The target was a cobalamin biosynthesis domain-containing protein from Gluconobacter.

Target sequence: MIVAGIGCRPKVDEQSLLDLIMQVTSGRRFDRLAAPEFRKAEPAIPELAKRLNVELVWIDTESLMERQVECETHSAIAFEKTGFSSVAEACALAGAGPKSRLIVMRQSEKDVTCALAQSVET

Starting binder sequence: SSEEEEEAEAAAEEEEEEGLSPEHKLKLEIAERMMILFTTLVKSGIITKKEFISLMKLLRAWVRSNN

Predicted starting complex, target first:
């Protein structure tokens, strides 16, 4: 299972999210879009998941905090504003399940971030 | 709650440093280095996850202070 985790500013544009996700995935299929629950009011996120025909999962703040220790990329501004130094990477890891690993570290463009994680195969 | 709304409003990972004082920018630079250090310490087993979370909370409080 491959999961794309995202972070974004409020009022994010759907095309900006799509553009970055396609760059990060290199146009390959992925199974889930994972987004932070504190962005659940953003209509672009569920609209994009529907457009891409992928499962949308919302990652709660507890899960974001639990996965911070496993993140590779950290932002001091995001940390100051939210308490989380990495949103996209934590979302990808949490959405891919326990013991998942990052396969693409955070990339950012304009007002959006995206990372990829892979589930453990057992 | 109003804490969740404040966090949601400010939660973009894509951020700008516009309008920040030189002192605040220095705090952010130090915080970034400290976050990397704390992450390395917990990954190495030198500190626990509980200690990591506590240190991160203190670091955030310091960054947000008006000193």
């Amino acid at each position: 299972m491959i999961v794309a985790g995202i972070g974004c500013r409020p009022k994010v544009d759907e095309q900006s999210l799509l553009d970055l996700i396609m760059q990060v995935t290199s146009g390959r299929r992925f199974d889930r879009l994972a987004a932070p629950e504190f962005r659940k009011a953003e209509p672009a996120i569920p609209e994009l998941a529907k457009r891409l025909n992928v499962e949308l999962v919302w990652i709660d703040t507890e899960s974001l905090m639990e996965r911070q220790v496993e993140c590779e990329t950290h932002s001091a501004i995001a940390f100051e504003k939210t308490g989380f130094s990495s949103v996209a990477e934590a979302c990808a890891l949490a959405g891919a399940g326990p013991k998942s690993r990052l396969i693409v570290m955070r990339q950012s463009e304009k007002d959006v971030t995206c990372a990829l994680a892979q589930s453990v195969e057992t | 709650s109003s804490e969740e709304e404040e966090e949601a409003e400010a939660a973009a990972e894509e951020e700008e440093e516009e309008g920040l004082s030189p002192e605040h920018k220095l705090k952010l630079e130090i915080a970034e280095r400290m976050m990397i250090l704390f992450t390395t310490l917990v990954k190495s087993g030198i500190i626990t996850k509980k200690e990591f979370i506590s240190l991160m909370k203190l670091l955030r409080a310091w960054v947000r202070s008006n000193n």

All structures and binding outcomes below were estimated by computation, and none was measured.

The first variant, with serine in place of binder Ala8, arginine in place of Thr39 and aspartate in place of Lys49, left predicted affinity about unchanged. Ser8 met target Pro10 and Arg39 hydrogen-bonded to the backbone of target Cys71 as the binder shifted, to no net benefit. The starting design remained the parent, the best design so far.

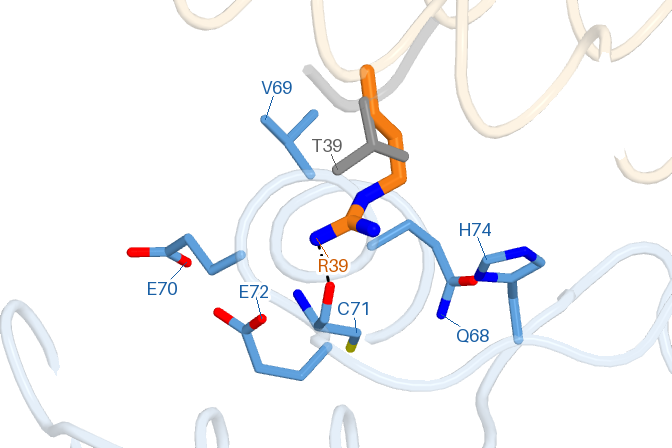
Arginine (orange) in place of Thr39 (gray), with target residues including Val69, Cys71 and His74 in blue. Only one of the repeated predictions is pictured each time, with dashes for its possible hydrogen bonds; the description keeps to bonds found in a majority of the models.

Serine in place of Ala11, phenylalanine in place of Glu13 and glutamate in place of Leu28 underperformed in silico. The variant could not be placed reliably. In the parent, Glu13 hydrogen-bonded to target Ala88 and Thr113, which phenylalanine could not do, and Leu28 lay against target Glu80, which might repel a glutamate.

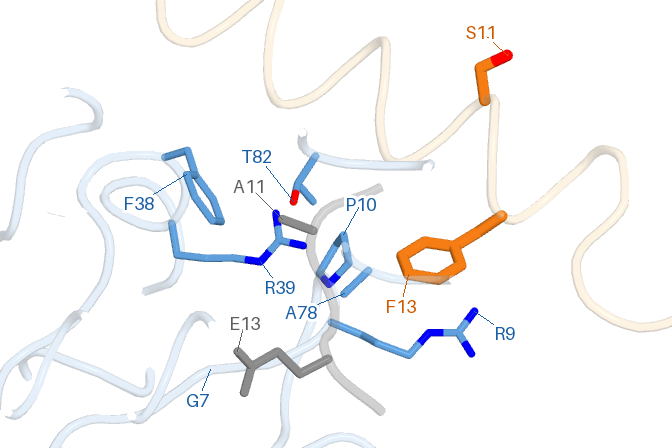
Phenylalanine in place of Glu13 and serine in place of Ala11, overlaid on the parent's pose near target Arg9 and Phe38.

With alanine in place of Glu7, isoleucine in place of Met35 and glycine in place of Asn66, predicted affinity rose sharply, and this variant became the parent. Ile35 retained methionine's contacts with target Phe79 and Ser85 and added His74. Its branched side chain may have suited this aromatic patch, although Ala7 also began to graze target Phe38 and Arg39. Gly66 made no lasting contact.

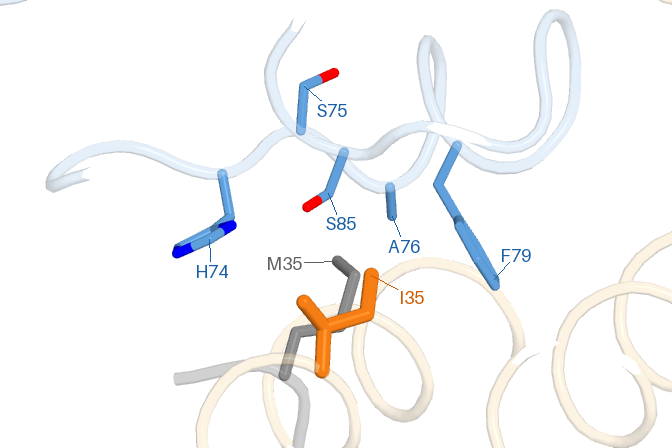
Isoleucine in place of Met35, beside target His74, Phe79 and Ser85.

A variant with tryptophan in place of Glu6 and histidine in place of Arg64 was predicted to bind much more weakly. Trp6 found no stable partner, while His64 preserved the hydrogen bond to the backbone of target Glu80. The cost may have been indirect: the binder moved, and its Glu13 lost target Ala78 and Val87.

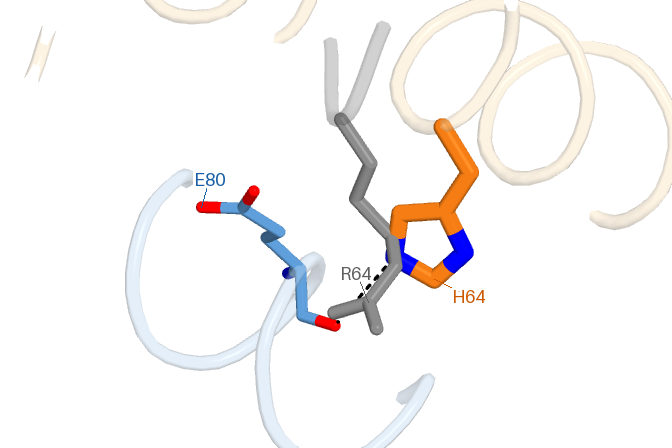
Histidine in place of Arg64, beside target Glu80.

Glycine in place of Ala11 and alanine in place of Val42 outperformed the parent in silico, and both were kept. Position 11 exchanged contact with target Arg9 for a backbone hydrogen bond to Cys8, perhaps helped by glycine's flexibility. Ala42 still touched target Val69, and binder Lys43 and Lys49 gained salt bridges to target Glu72 and Glu66, respectively.

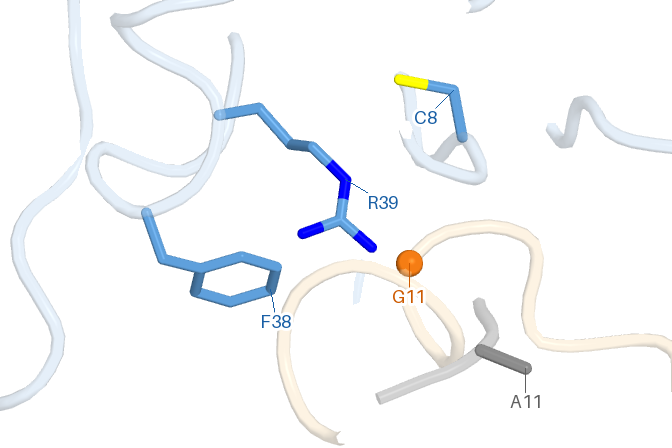
Glycine in place of Ala11, with the parent overlaid, near target Cys8 and Phe38.

Predicted affinity held steady with glycine in place of Glu9, aspartate in place of Glu13 and leucine in place of Glu16, so the parent stayed. The binder shifted, and the shorter Asp13 lost glutamate's hydrogen bonds to target Ser75, Val87, Ala88 and Thr113. Hydrophobic contact between Leu16 and target Ile77 may have compensated.

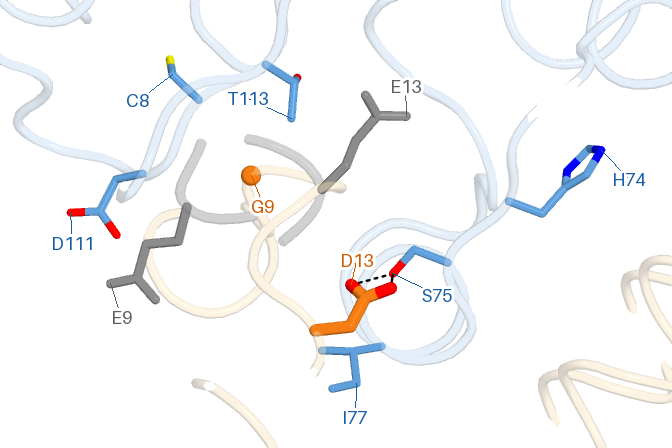
Aspartate in place of Glu13 and glycine in place of Glu9, with the parent overlaid, near target Ser75 and Thr113.

Valine in place of Glu32 and lysine in place of Ile35 made predicted affinity fall steeply. No reliable arrangement emerged. Glu32 had only grazed the target, whereas Ile35 had nestled among target His74, Ala76, Phe79 and Ser85, so burying a charge there was the likelier cause.

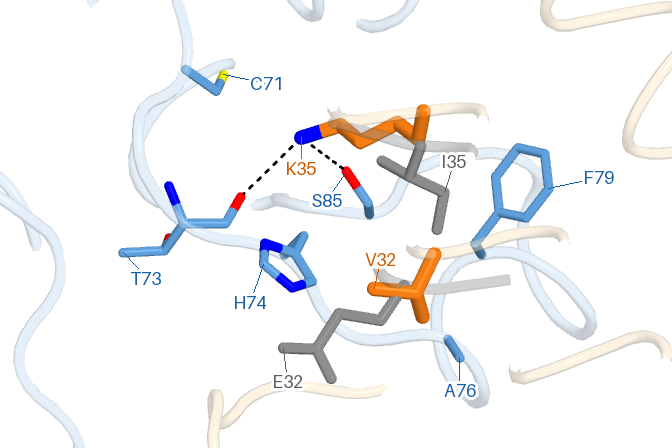
Lysine in place of Ile35 and valine in place of Glu32, near target His74, Ala76 and Phe79.

Glycine in place of Glu9 and leucine in place of Glu16, now with Glu13 intact, matched the parent in silico and were set aside. Position 9 lost target Pro10, and Leu16 found no consistent partner, suggesting that neither replaced glutamate mattered much in this parent.

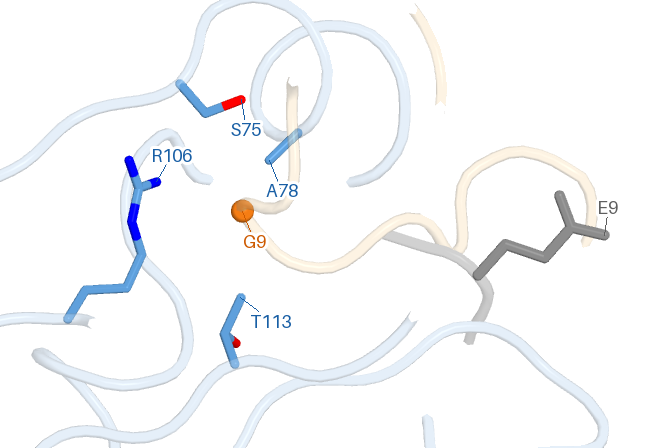
Glycine in place of Glu9, with the parent overlaid, near target Arg106 and Thr113.

Glutamate in place of both Ala7 and Ala8 made little difference to predicted affinity and was not retained. Neither loop residue engaged the target, and the backbone hydrogen bond from Ala8 to target Arg39 appeared dispensable.

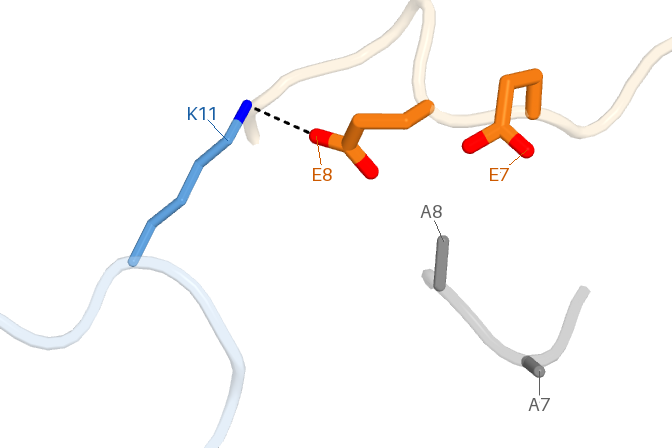
Glutamate in place of Ala7 and Ala8, with the parent overlaid, near target Lys11.

Lysine in place of Glu13, phenylalanine in place of Ala31 and glutamate in place of Arg60 greatly underperformed in silico. The binder moved, and Lys13 lost glutamate's hydrogen bonds. Glu60 could not donate those that arginine had made to the backbone of target Phe79, Glu80 and Lys81. Phe31 made only slight contact, so either charge reversal, or both, plausibly contributed.

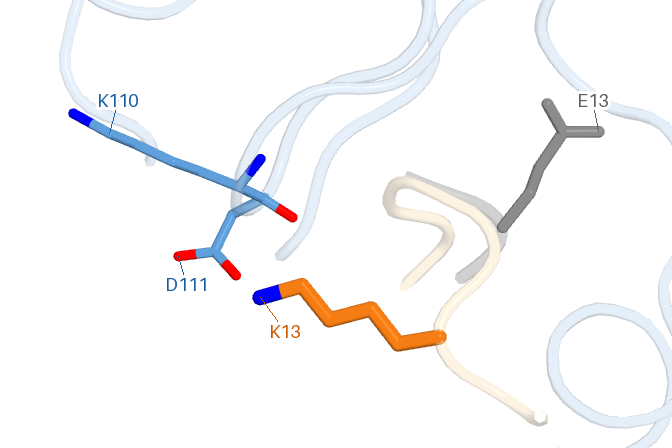
Lysine in place of Glu13, with the parent overlaid, near target Lys110 and Asp111.

A variant with alanine in place of Glu5, aspartate in place of Glu13 and leucine in place of Glu32 was predicted to bind more tightly and became the parent. Leu32 gained contact with target His74, while Ala5 only brushed the target. Asp13 hydrogen-bonded to target Ser75, and as the binder resettled, its Glu9 took over much of the former Glu13 site, bonding to the backbone of target Val87 and forming a salt bridge with target Arg106. Both the new packing and this exchange may have helped.

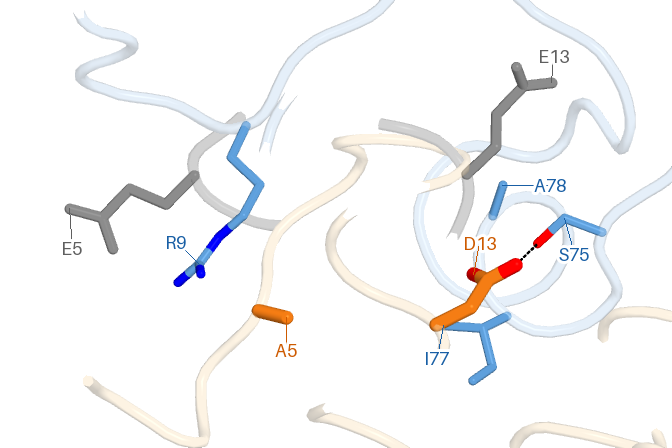
Aspartate in place of Glu13 and alanine in place of Glu5, with the parent overlaid, near target Arg9 and Ser75.

Glycine in place of Ala12, leucine in place of Glu16 and methionine in place of Glu17 left predicted affinity level and were not adopted. Gly12 made a backbone hydrogen bond with target Lys110, and both hydrophobic side chains met target Ile77, possibly offsetting the lost salt bridge between Glu16 and target Lys81.

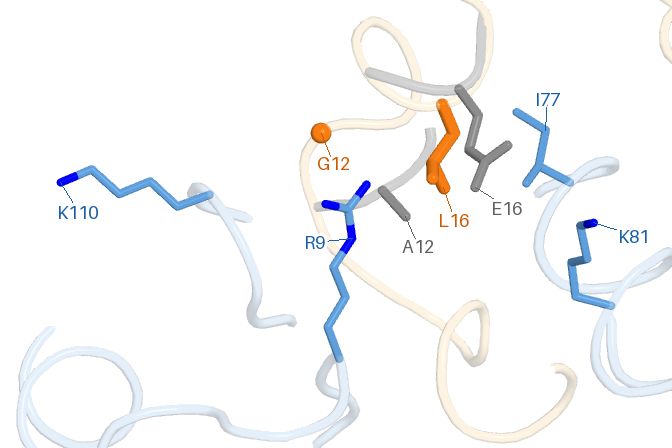
Leucine in place of Glu16 and glycine in place of Ala12, near target Ile77, Lys81 and Lys110.

With aspartate in place of Glu4 and serine in place of both Ala7 and Asp13, predicted binding was similar, and the parent stood. Position 4 remained free. The hydrogen bonds from Ala7 to target Arg39 and from Asp13 to target Ser75 disappeared at little apparent cost.

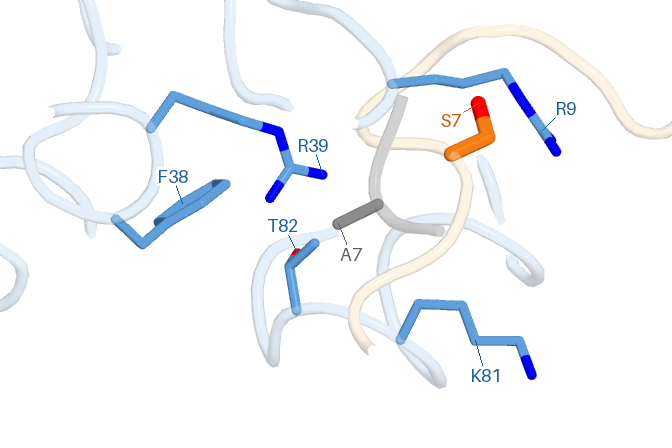
Serine in place of Ala7, near target Arg39, Lys81 and Thr82.

Phenylalanine in place of Leu28, leucine in place of Ala42 and histidine in place of Arg60 caused a large fall in predicted affinity. The binder shifted: Phe28 left target Ile77 and Glu80 for the patch around His74, Leu42 lost target Val69, and His60 lost a hydrogen bond to target Lys81. Added bulk at positions 28 and 42 may have displaced the second helix.

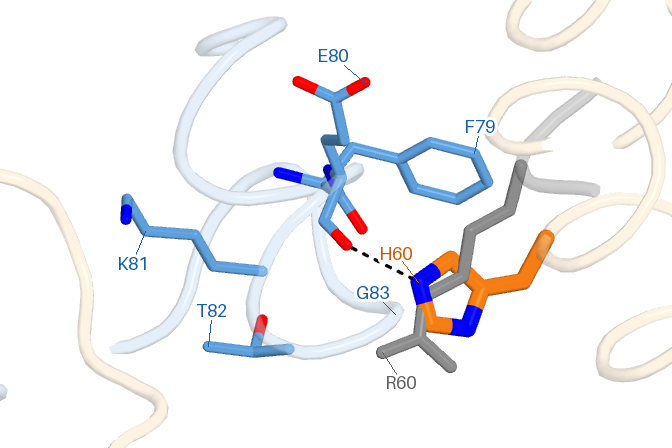
Histidine in place of Arg60, beside target Phe79, Glu80 and Lys81.

Glycine in place of Glu9, asparagine in place of Ala12 and histidine in place of Arg60 performed like the parent in silico and were not carried forward. His60 again bonded to the backbone of target Phe79 and Glu80, so it probably did not cause the preceding fall alone. Gly9 gave up glutamate's network, perhaps balanced by a backbone hydrogen bond between Asn12 and target Lys110.

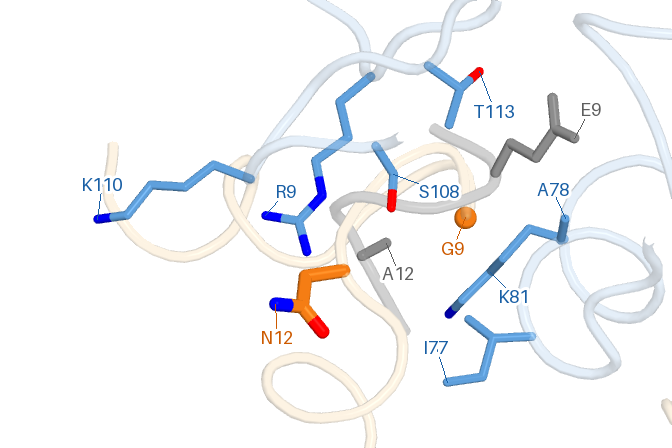
Glycine in place of Glu9 and asparagine in place of Ala12, near target Ala78, Lys110 and Thr113.

Leucine in place of Ala5, aspartate in place of Glu15 and arginine in place of Ala31 gave a variant predicted to bind more weakly. Leu5 reached target Thr82, but Asp15 lost the salt bridge to target Arg9. Arg31 paired with target Glu80, possibly competing with binder Arg60, which lost its hydrogen bonds to target Phe79 and Glu80.

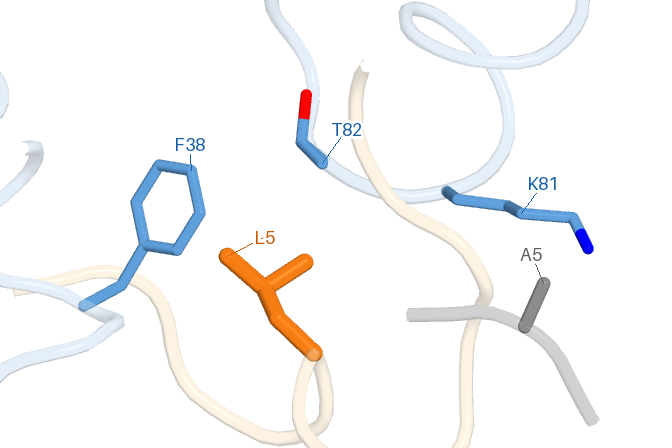
Leucine in place of Ala5, with the parent overlaid, near target Phe38 and Thr82.

With alanine in place of Leu28 and leucine in place of Arg64, predicted affinity fell sharply. Alanine seemed too small to cover target Ala76, Ile77 and Glu80 as Leu28 had. The Leu64 side chain could not hydrogen-bond to the backbone of target Glu80, and binder Arg60 also lost its packing there.

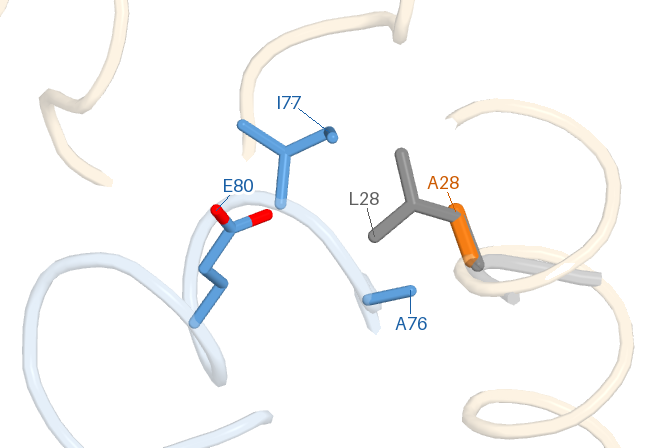
Alanine in place of Leu28, beside target Ala76, Ile77 and Glu80.

Valine in place of Glu9, leucine in place of Asp13 and tryptophan in place of Leu28 underperformed in silico by a wide margin. Positions 9 and 13 lost their polar contacts and disengaged. Trp28 still met target Ala76 and Glu80, but its size may have helped shift the binder, whose His24 lost a hydrogen bond to target Glu80.

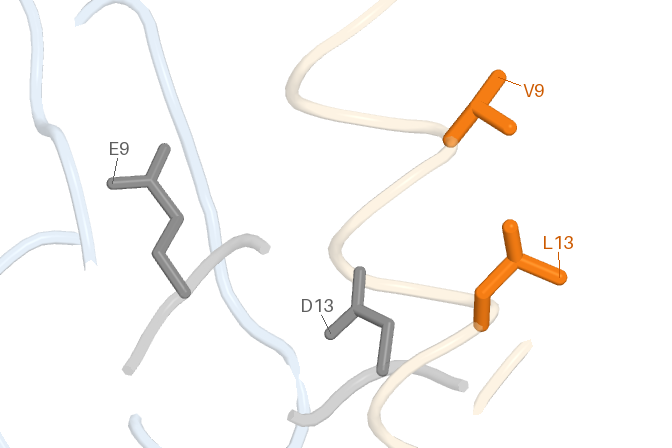
Valine in place of Glu9 and leucine in place of Asp13, with the parent overlaid and no target residue near enough to draw.

The best design was therefore the standing parent, carrying the replacements Ala5, Ala7, Gly11, Asp13, Leu32, Ile35, Ala42 and Gly66. It was predicted to bind far more tightly than the starting design, through a confidently modelled interface.

Final binder sequence: SSEEAEAAEAGADEEEEEGLSPEHKLKLEIALRMIILFTTLAKSGIITKKEFISLMKLLRAWVRSGN

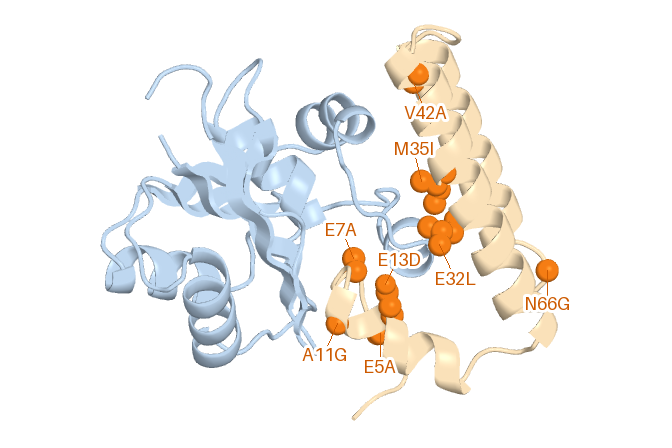
The final complex, with the target pale blue, the binder pale orange and replaced side chains as orange spheres.

The predictions favored medium-sized aliphatic side chains along the binder's second helix: Leu28 against target Ala76, Ile77 and Glu80, Leu32 against target His74, and Ile35 among target His74, Phe79 and Ser85. They also favored hydrogen-bond donors facing the backbone around target Glu80, with arginine at binder position 64 and arginine or histidine at 60. A glutamate at binder position 9 or 13 suited the site around target Val87, Arg106 and Thr113, although some variants did as well without it.

Because replacements came in groups, these preferences remained inferences. Within that limit, the predictions argued against charge at binder positions 28 and 35, alanine or an aromatic ring at 28, large hydrophobic or positive side chains at 13, and bulky residues at 31.